A minibinder against a HicB family antitoxin

The binder covered a surface made of helices and neighbouring strands on a type II toxin-antitoxin system HicB family antitoxin from Lactobacillaceae. The 80-residue starting design met it with its second and third helices and the loop between them.

Target sequence: MSESKFTSYPAVFSQVGHPITVVFPDIPELTVSGENYAEAIVNATTSLKRYLEKNRNSNPSSKPSALKNVRDSFPKNLVQLVAVELNN

Starting design: DFSYFEKLKAFEEFIEELEEEYKDNKELKKLLKDLKEALRFLINQIEKMPEEIREELAENYFEVFQFFFEEKILEAIKNQ

Folding the sequences together gives this model.
Amino acid sequence: MSESKFTSYPAVFSQVGHPITVVFPDIPELTVSGENYAEAIVNATTSLKRYLEKNRNSNPSSKPSALKNVRDSFPKNLVQLVAVELNN
Amino acid sequence: DFSYFEKLKAFEEFIEELEEEYKDNKELKKLLKDLKEALRFLINQIEKMPEEIREELAENYFEVFQFFFEEKILEAIKNQ
């Protein structure tokens, strides 16, 4: 009965500087960073997966915000989806 | 037109070529290695996803890495 599940959340990347900071508007306690955008998105992906796996017993996720709505709220930031596969 | 997933894989190959070309430039070598490793990680991550989701994510990742390449790697090449 095991089934892979794919889920995604929008993430907001810092505009400038070092490190690049990534925040998830729908998961305010999850903040990650990287030396550059490449490292930051990898770290965001692994941290999101780890967070969701640790919290699977706390009610499956609230519905993630729509990417468009987050981009509208952060028009000067890079806002992109971060997706993960969740193991059951 | 190539799919974004094919574009992402082609981009990784291009970065590997640049990594060899600039292997003697310490700054560029690190930037190119970081980008290559991120591309490999993300390609492997999405390769197993359904095609519709894979294309959406590949477009998303391609945009991020293209921005990173233009803002950091191209600038470093121009300034060497």
């Amino acid at each position: 009965m095991s089934e892979s599940k794919f889920t995604s959340y929008p993430a907001v990347f810092s505009q400038v500087g070092h490190p690049i900071t990534v925040v998830f508007p729908d998961i305010p306690e999850l903040t990650v960073s990287g030396e550059n955008y490449a490292e930051a998105i990898v770290n965001a992906t692994t941290s999101l997966k780890r967070y969701l796996e640790k919290n699977r017993n706390s009610n499956p996720s609230s519905k993630p915000s729509a990417l468009k709505n987050v981009r509208d709220s952060f028009p000067k930031n890079l806002v992109q989806l971060v997706a993960v596969e969740l193991n059951n | 037109d190539f799919s974004y997933f094919e574009k992402l894989k082609a981009f990784e190959e291009f970065i590997e070529e640049l990594e060899e070309e600039y292997k003697d430039n310490k700054e560029l070598k690190k930037l190119l290695k970081d980008l290559k490793e991120a591309l490999r990680f993300l390609i492997n991550q999405i390769e197993k996803m359904p095609e519709e989701i894979r294309e959406e994510l590949a477009e998303n990742y391609f945009e991020v890495f293209q921005f990173f390449f233009e803002e950091k790697i191209l600038e470093a090449i121009k300034n060497q």

The target's helical side included Y37, A38, I41 and V42, and its strands contributed F6, L78, Q80 and A83. Structures and outcomes were computed, so every verdict on binding is a prediction from a modelled interface. Each mutation was made in the binder and compared with the current lead, initially the starting design.

Trial 1 was A38F, in the second helix, where the binder's alanine rested against the target's own A38. The design ranked lower. The phenylalanine variant could not be placed reliably, so a lack of room for the ring was only a guess.

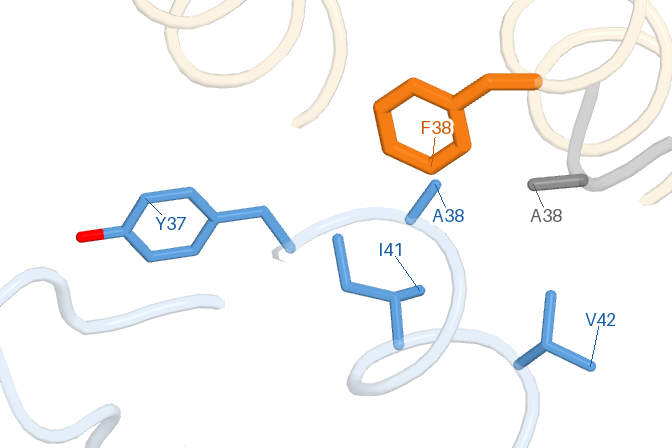
Binder A38F near target Y37, A38, I41 and V42, with the old side chain gray, the new one orange and target residues blue. Each close-up shows one of several predicted models, with close polar atoms joined by dashes; some don't hold up in repeat predictions, and the text doesn't count them.

Trial 2, F68K, replaced a third-helix ring that lay against target N36, Y37 and A38. The modelled interface improved greatly, and this became the current lead. The lysine touched target Y37 and L78, while binder D34 traded its hydrogen bond with target N36 for one with the Y37 backbone. The lysine formed no salt bridge, so removing the ring may have helped by letting the binder settle differently.

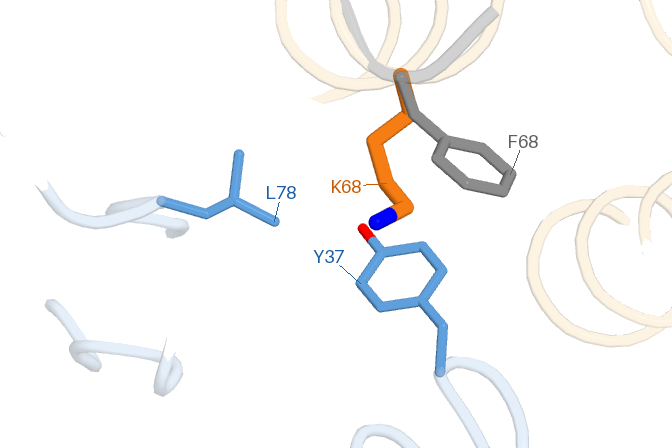
F68K with target Y37 and L78, the old binder laid onto the new pose.

Trial 3 applied A38F to this lead, whose alanine touched target Y37 and A38. The variant ranked far lower. Again its placement was too uncertain for contacts to explain the result.

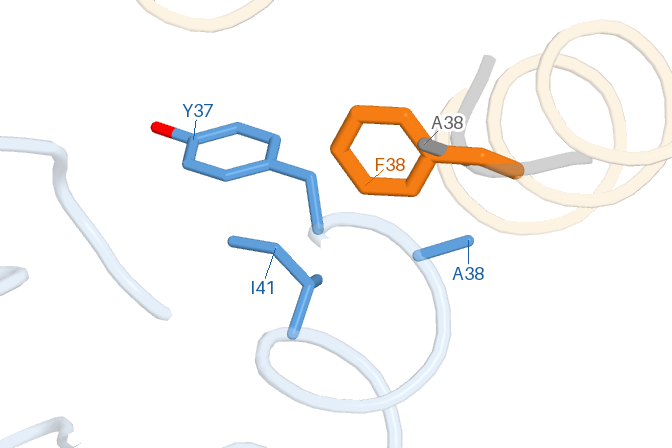
A38F near target Y37, A38 and I41.

In trial 4, V64I changed a third-helix valine that sat against target L78 and Q80. The modelled interface deteriorated sharply, and no dependable pose emerged. Isoleucine adds only one carbon, which hinted at a tight fit.

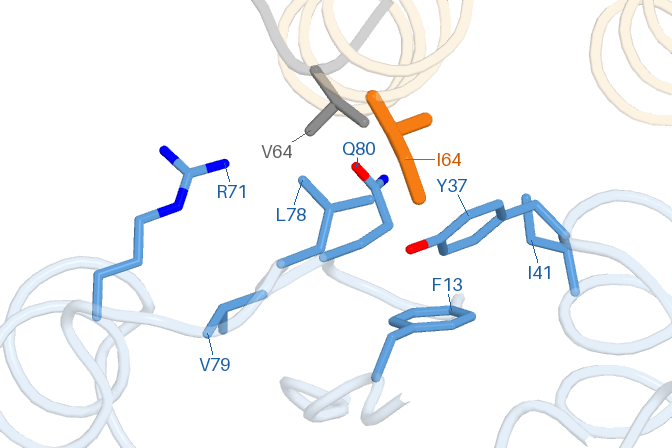
V64I near target Y37, R71, L78 and Q80.

Trial 5 was L57F, at a third-helix leucine touching target L81 and A83. It ranked much higher and became the current lead, which now carried F68K+L57F. The ring kept both partners and reached target S8, probably covering this strand surface more fully. Elsewhere, binder Q45 gained a hydrogen bond to the target A83 backbone, and binder L35 and F69 met target Y37.

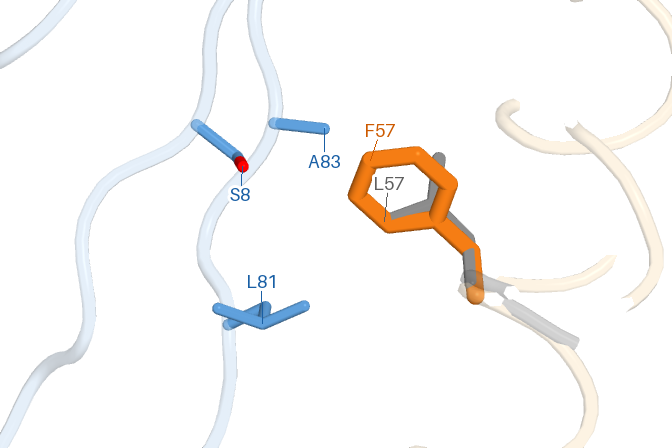
L57F with target S8, L81 and A83.

Trial 6 made A38F in that background, with the alanine still against target Y37 and A38. A large drop in rank followed. This time the ring could be placed, against target Y37 and I41, but binder L35 and L42 lost those same partners, and binder N60 lost its hydrogen bond to the target L81 backbone. The ring apparently displaced its neighbours.

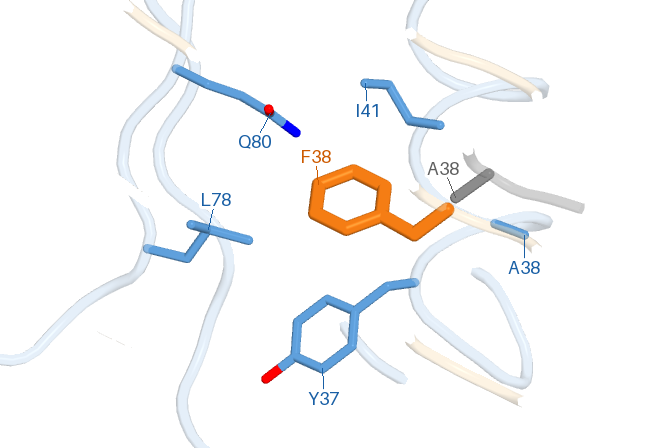
A38F with target Y37, A38 and I41.

Trial 7, I53E, altered a third-helix isoleucine that leaned on target F6. The design ranked far lower. Glutamate scarcely reached F6, and binder L35 and F69 lost their contacts too. A charged group was probably a poor cover for an aromatic ring.

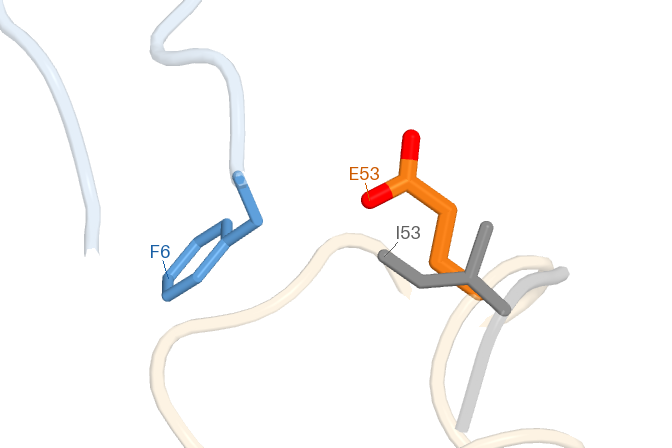
I53E beside target F6.

In trial 8, F69Q replaced the third-helix ring that spanned target Y37 and L78. The modelled interface deteriorated greatly. Glutamine only grazed Y37, and binder D34 lost its hydrogen bonds to the target backbone. The nonpolar ring seemed to steady this whole end of the interface.

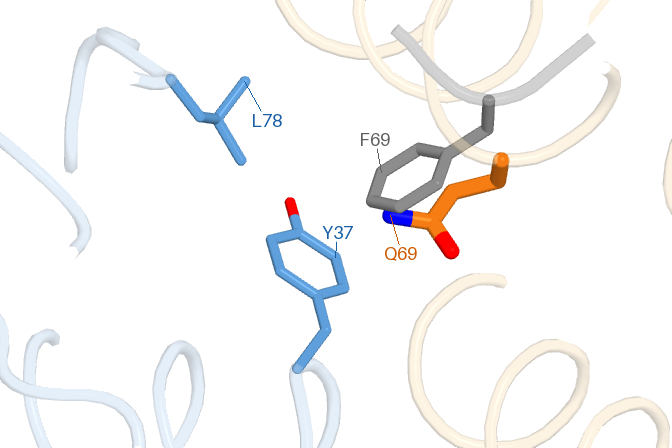
F69Q with target Y37 and L78.

Trial 9 was K48R, at a second-helix lysine that only brushed target F6. The ranking hardly moved, and the current lead stayed. Arginine formed a salt bridge with target E85, but charge pairs at an interface's edge often gain little over contact with water.

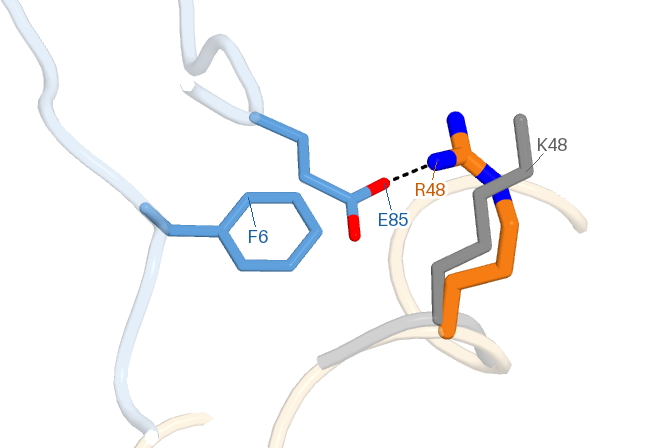
K48R with target F6 and E85.

Trial 10, V64Y, returned to the valine against target L78 and Q80. It ranked much lower. Tyrosine touched target R71 and L78, while binder E63 lost its salt bridge to R71 and binder N60 its backbone hydrogen bond. As with isoleucine, the likely trouble was extra bulk.

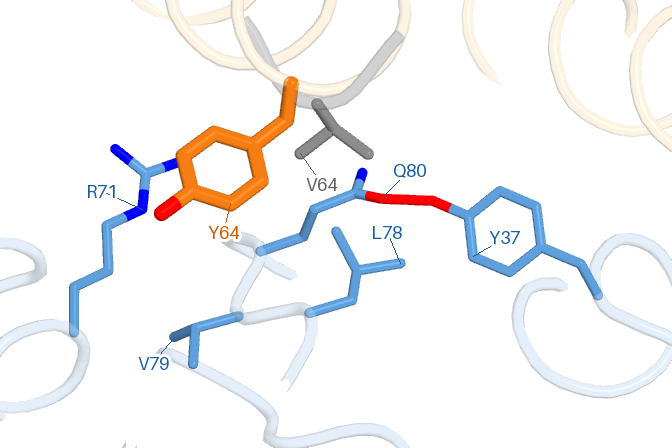
V64Y with target R71, L78 and Q80.

In trial 11, N60E changed a third-helix asparagine that touched target L67 and L81 and hydrogen bonded to the L81 backbone. The modelled interface was essentially unchanged. Glutamate gave up L81 and took over the salt bridge to target R71 from binder E63, apparently an even exchange.

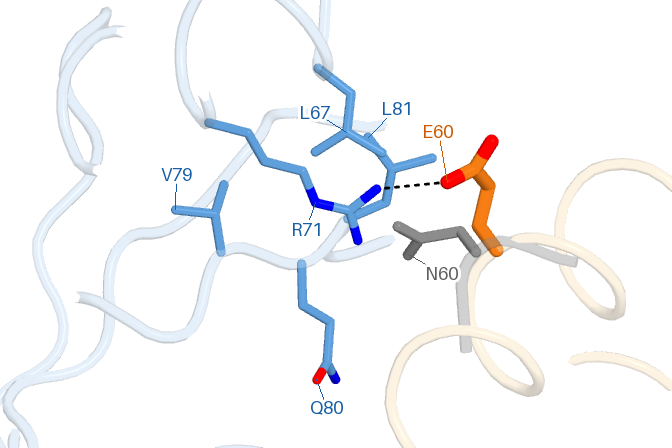
N60E with target L67, R71 and L81.

Trial 12 was N60D, at the same asparagine beside target L67 and L81. It also ranked about level, and neither acid was carried forward. Aspartate kept the backbone hydrogen bond and added a salt bridge to target R71, yet the added contact brought no clear gain.

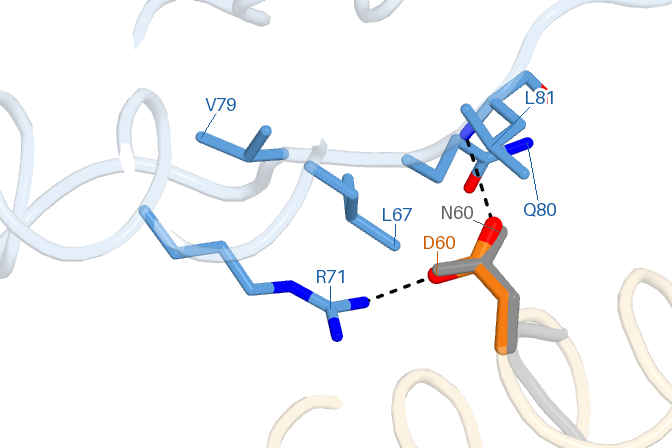
N60D with target L67, R71, Q80 and L81.

Trial 13, F41H, replaced a second-helix ring lying across target I41, V42 and T45. The rank fell steeply. Histidine kept those partners and hydrogen bonded to T45, although binder F69 lost its contacts. This largely nonpolar helix face probably suited the larger, more hydrophobic ring.

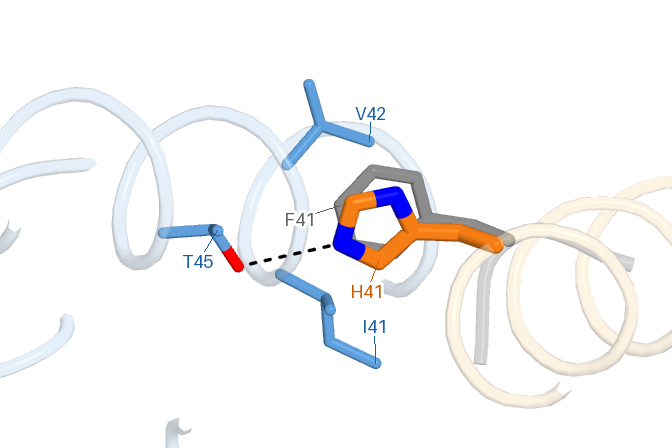
F41H with target I41, V42 and T45.

In trial 14, F57Y added a hydroxyl to the ring against target S8, L81 and A83. The modelled interface deteriorated markedly. Tyrosine retained all these contacts and hydrogen bonded to S8, so the contacts did not explain the loss. Burying the hydroxyl may have cost more than the bond repaid.

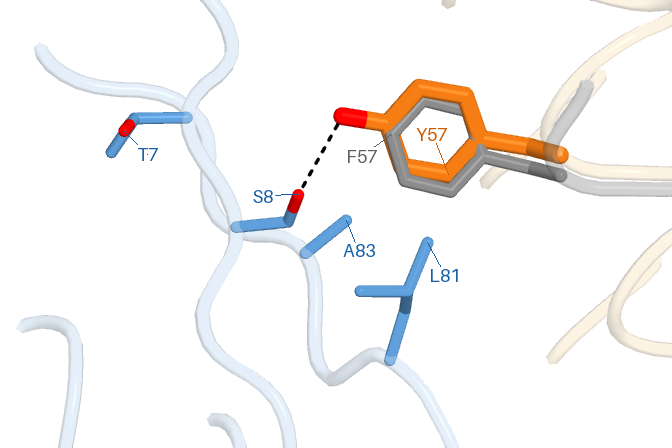
F57Y with target S8, L81 and A83.

Trial 15 was Y61L, at a third-helix tyrosine that touched target Q80 and hydrogen bonded to the target L81 backbone. The design ranked far lower. Leucine still reached Q80 but had no group to make that bond, and binder N60 lost L81 as well. The tyrosine probably helped anchor the helix to the strand.

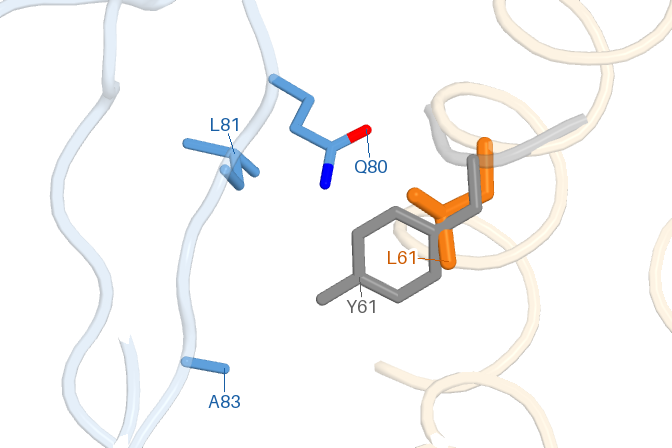
Y61L with target Q80, L81 and A83.

Trial 16, L42Y, changed a second-helix leucine resting on target I41. This variant ranked lower. Tyrosine kept I41 and hydrogen bonded to target Q80, but binder L35 lost target Y37, suggesting that the larger side chain disturbed nearby packing.

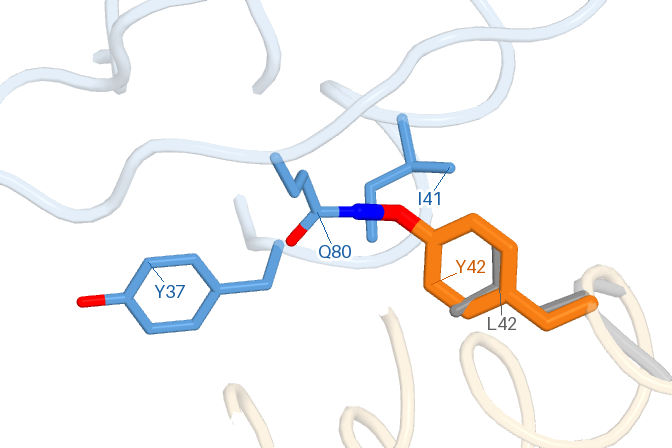
L42Y with target Y37, I41 and Q80.

In trial 17, Q45Y replaced the second-helix glutamine that hydrogen bonded to the target A83 backbone. The modelled interface deteriorated severely. With no trustworthy pose, the cause stayed uncertain, though a rigid ring would struggle to mimic a flexible amide.

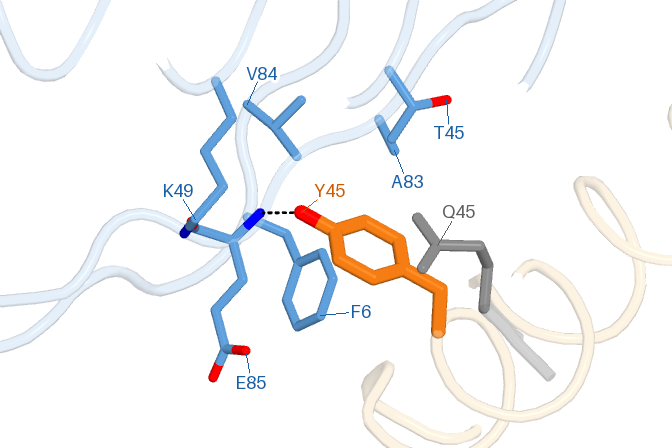
Q45Y near target F6, T45, A83 and E85.

Trial 18 was F69Y, on the ring spanning target Y37 and L78. The design ranked lower. Tyrosine kept both partners, while binder L35 lost Y37. Together with the larger drop for glutamine, this suggested a preference for a ring without polar groups.

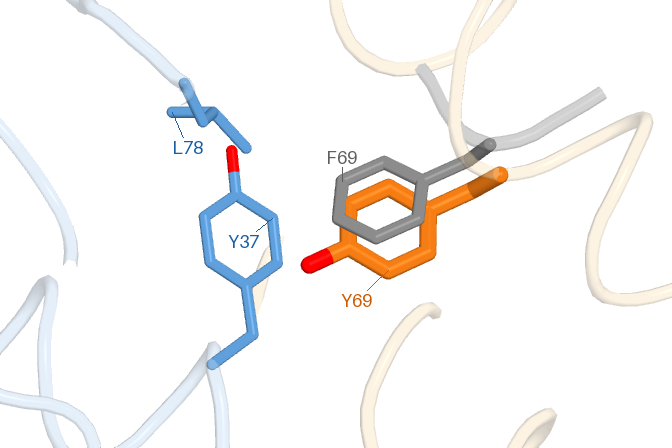
F69Y with target Y37 and L78.

Trial 19, K68L, changed the lysine lying against target L78. The ranking held about steady, and the mutation was not kept. Leucine touched target Y37 and L78, but binder L35 and F69 lost their contacts there, perhaps cancelling any gain. The lysine's charge therefore seemed dispensable.

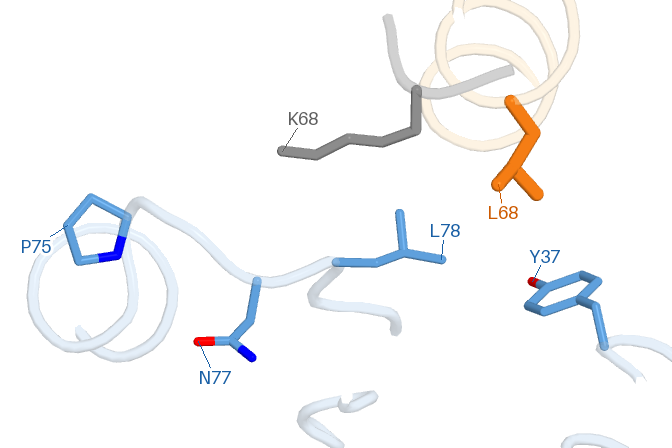
K68L with target Y37 and L78.

The best design overall was F68K+L57F, which ranked far higher than the start and had a confidently predicted interface.

Final design: DFSYFEKLKAFEEFIEELEEEYKDNKELKKLLKDLKEALRFLINQIEKMPEEIREEFAENYFEVFQFKFEEKILEAIKNQ

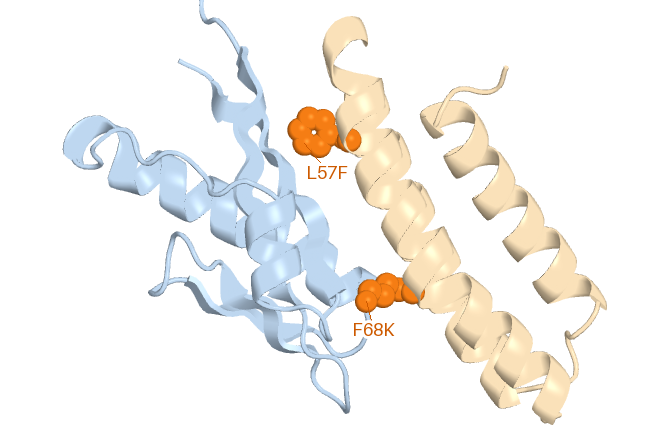
The final complex, with the target pale blue, the binder pale orange and the side chains that differ from the start as orange spheres.

For this target, the predictions favored nonpolar cover at several patches: binder F57 over target S8, L81 and A83, binder F41 over target I41, V42 and T45, binder F69 over target Y37 and L78, and binder I53 against target F6. They also favored keeping binder Y61 and Q45, which hydrogen bonded to the target's strand backbone. Binder A38 and V64 did best left small, L42 was preferred to tyrosine, and position 68 appeared to suit lysine or leucine better than phenylalanine.

The changes to avoid, by these predictions, were extra bulk at binder positions 38, 42, 45 and 64 and polar groups on the nonpolar contacts, even when they offered a new hydrogen bond. New salt bridges from binder positions 48 and 60 were tolerated but brought no clear predicted benefit.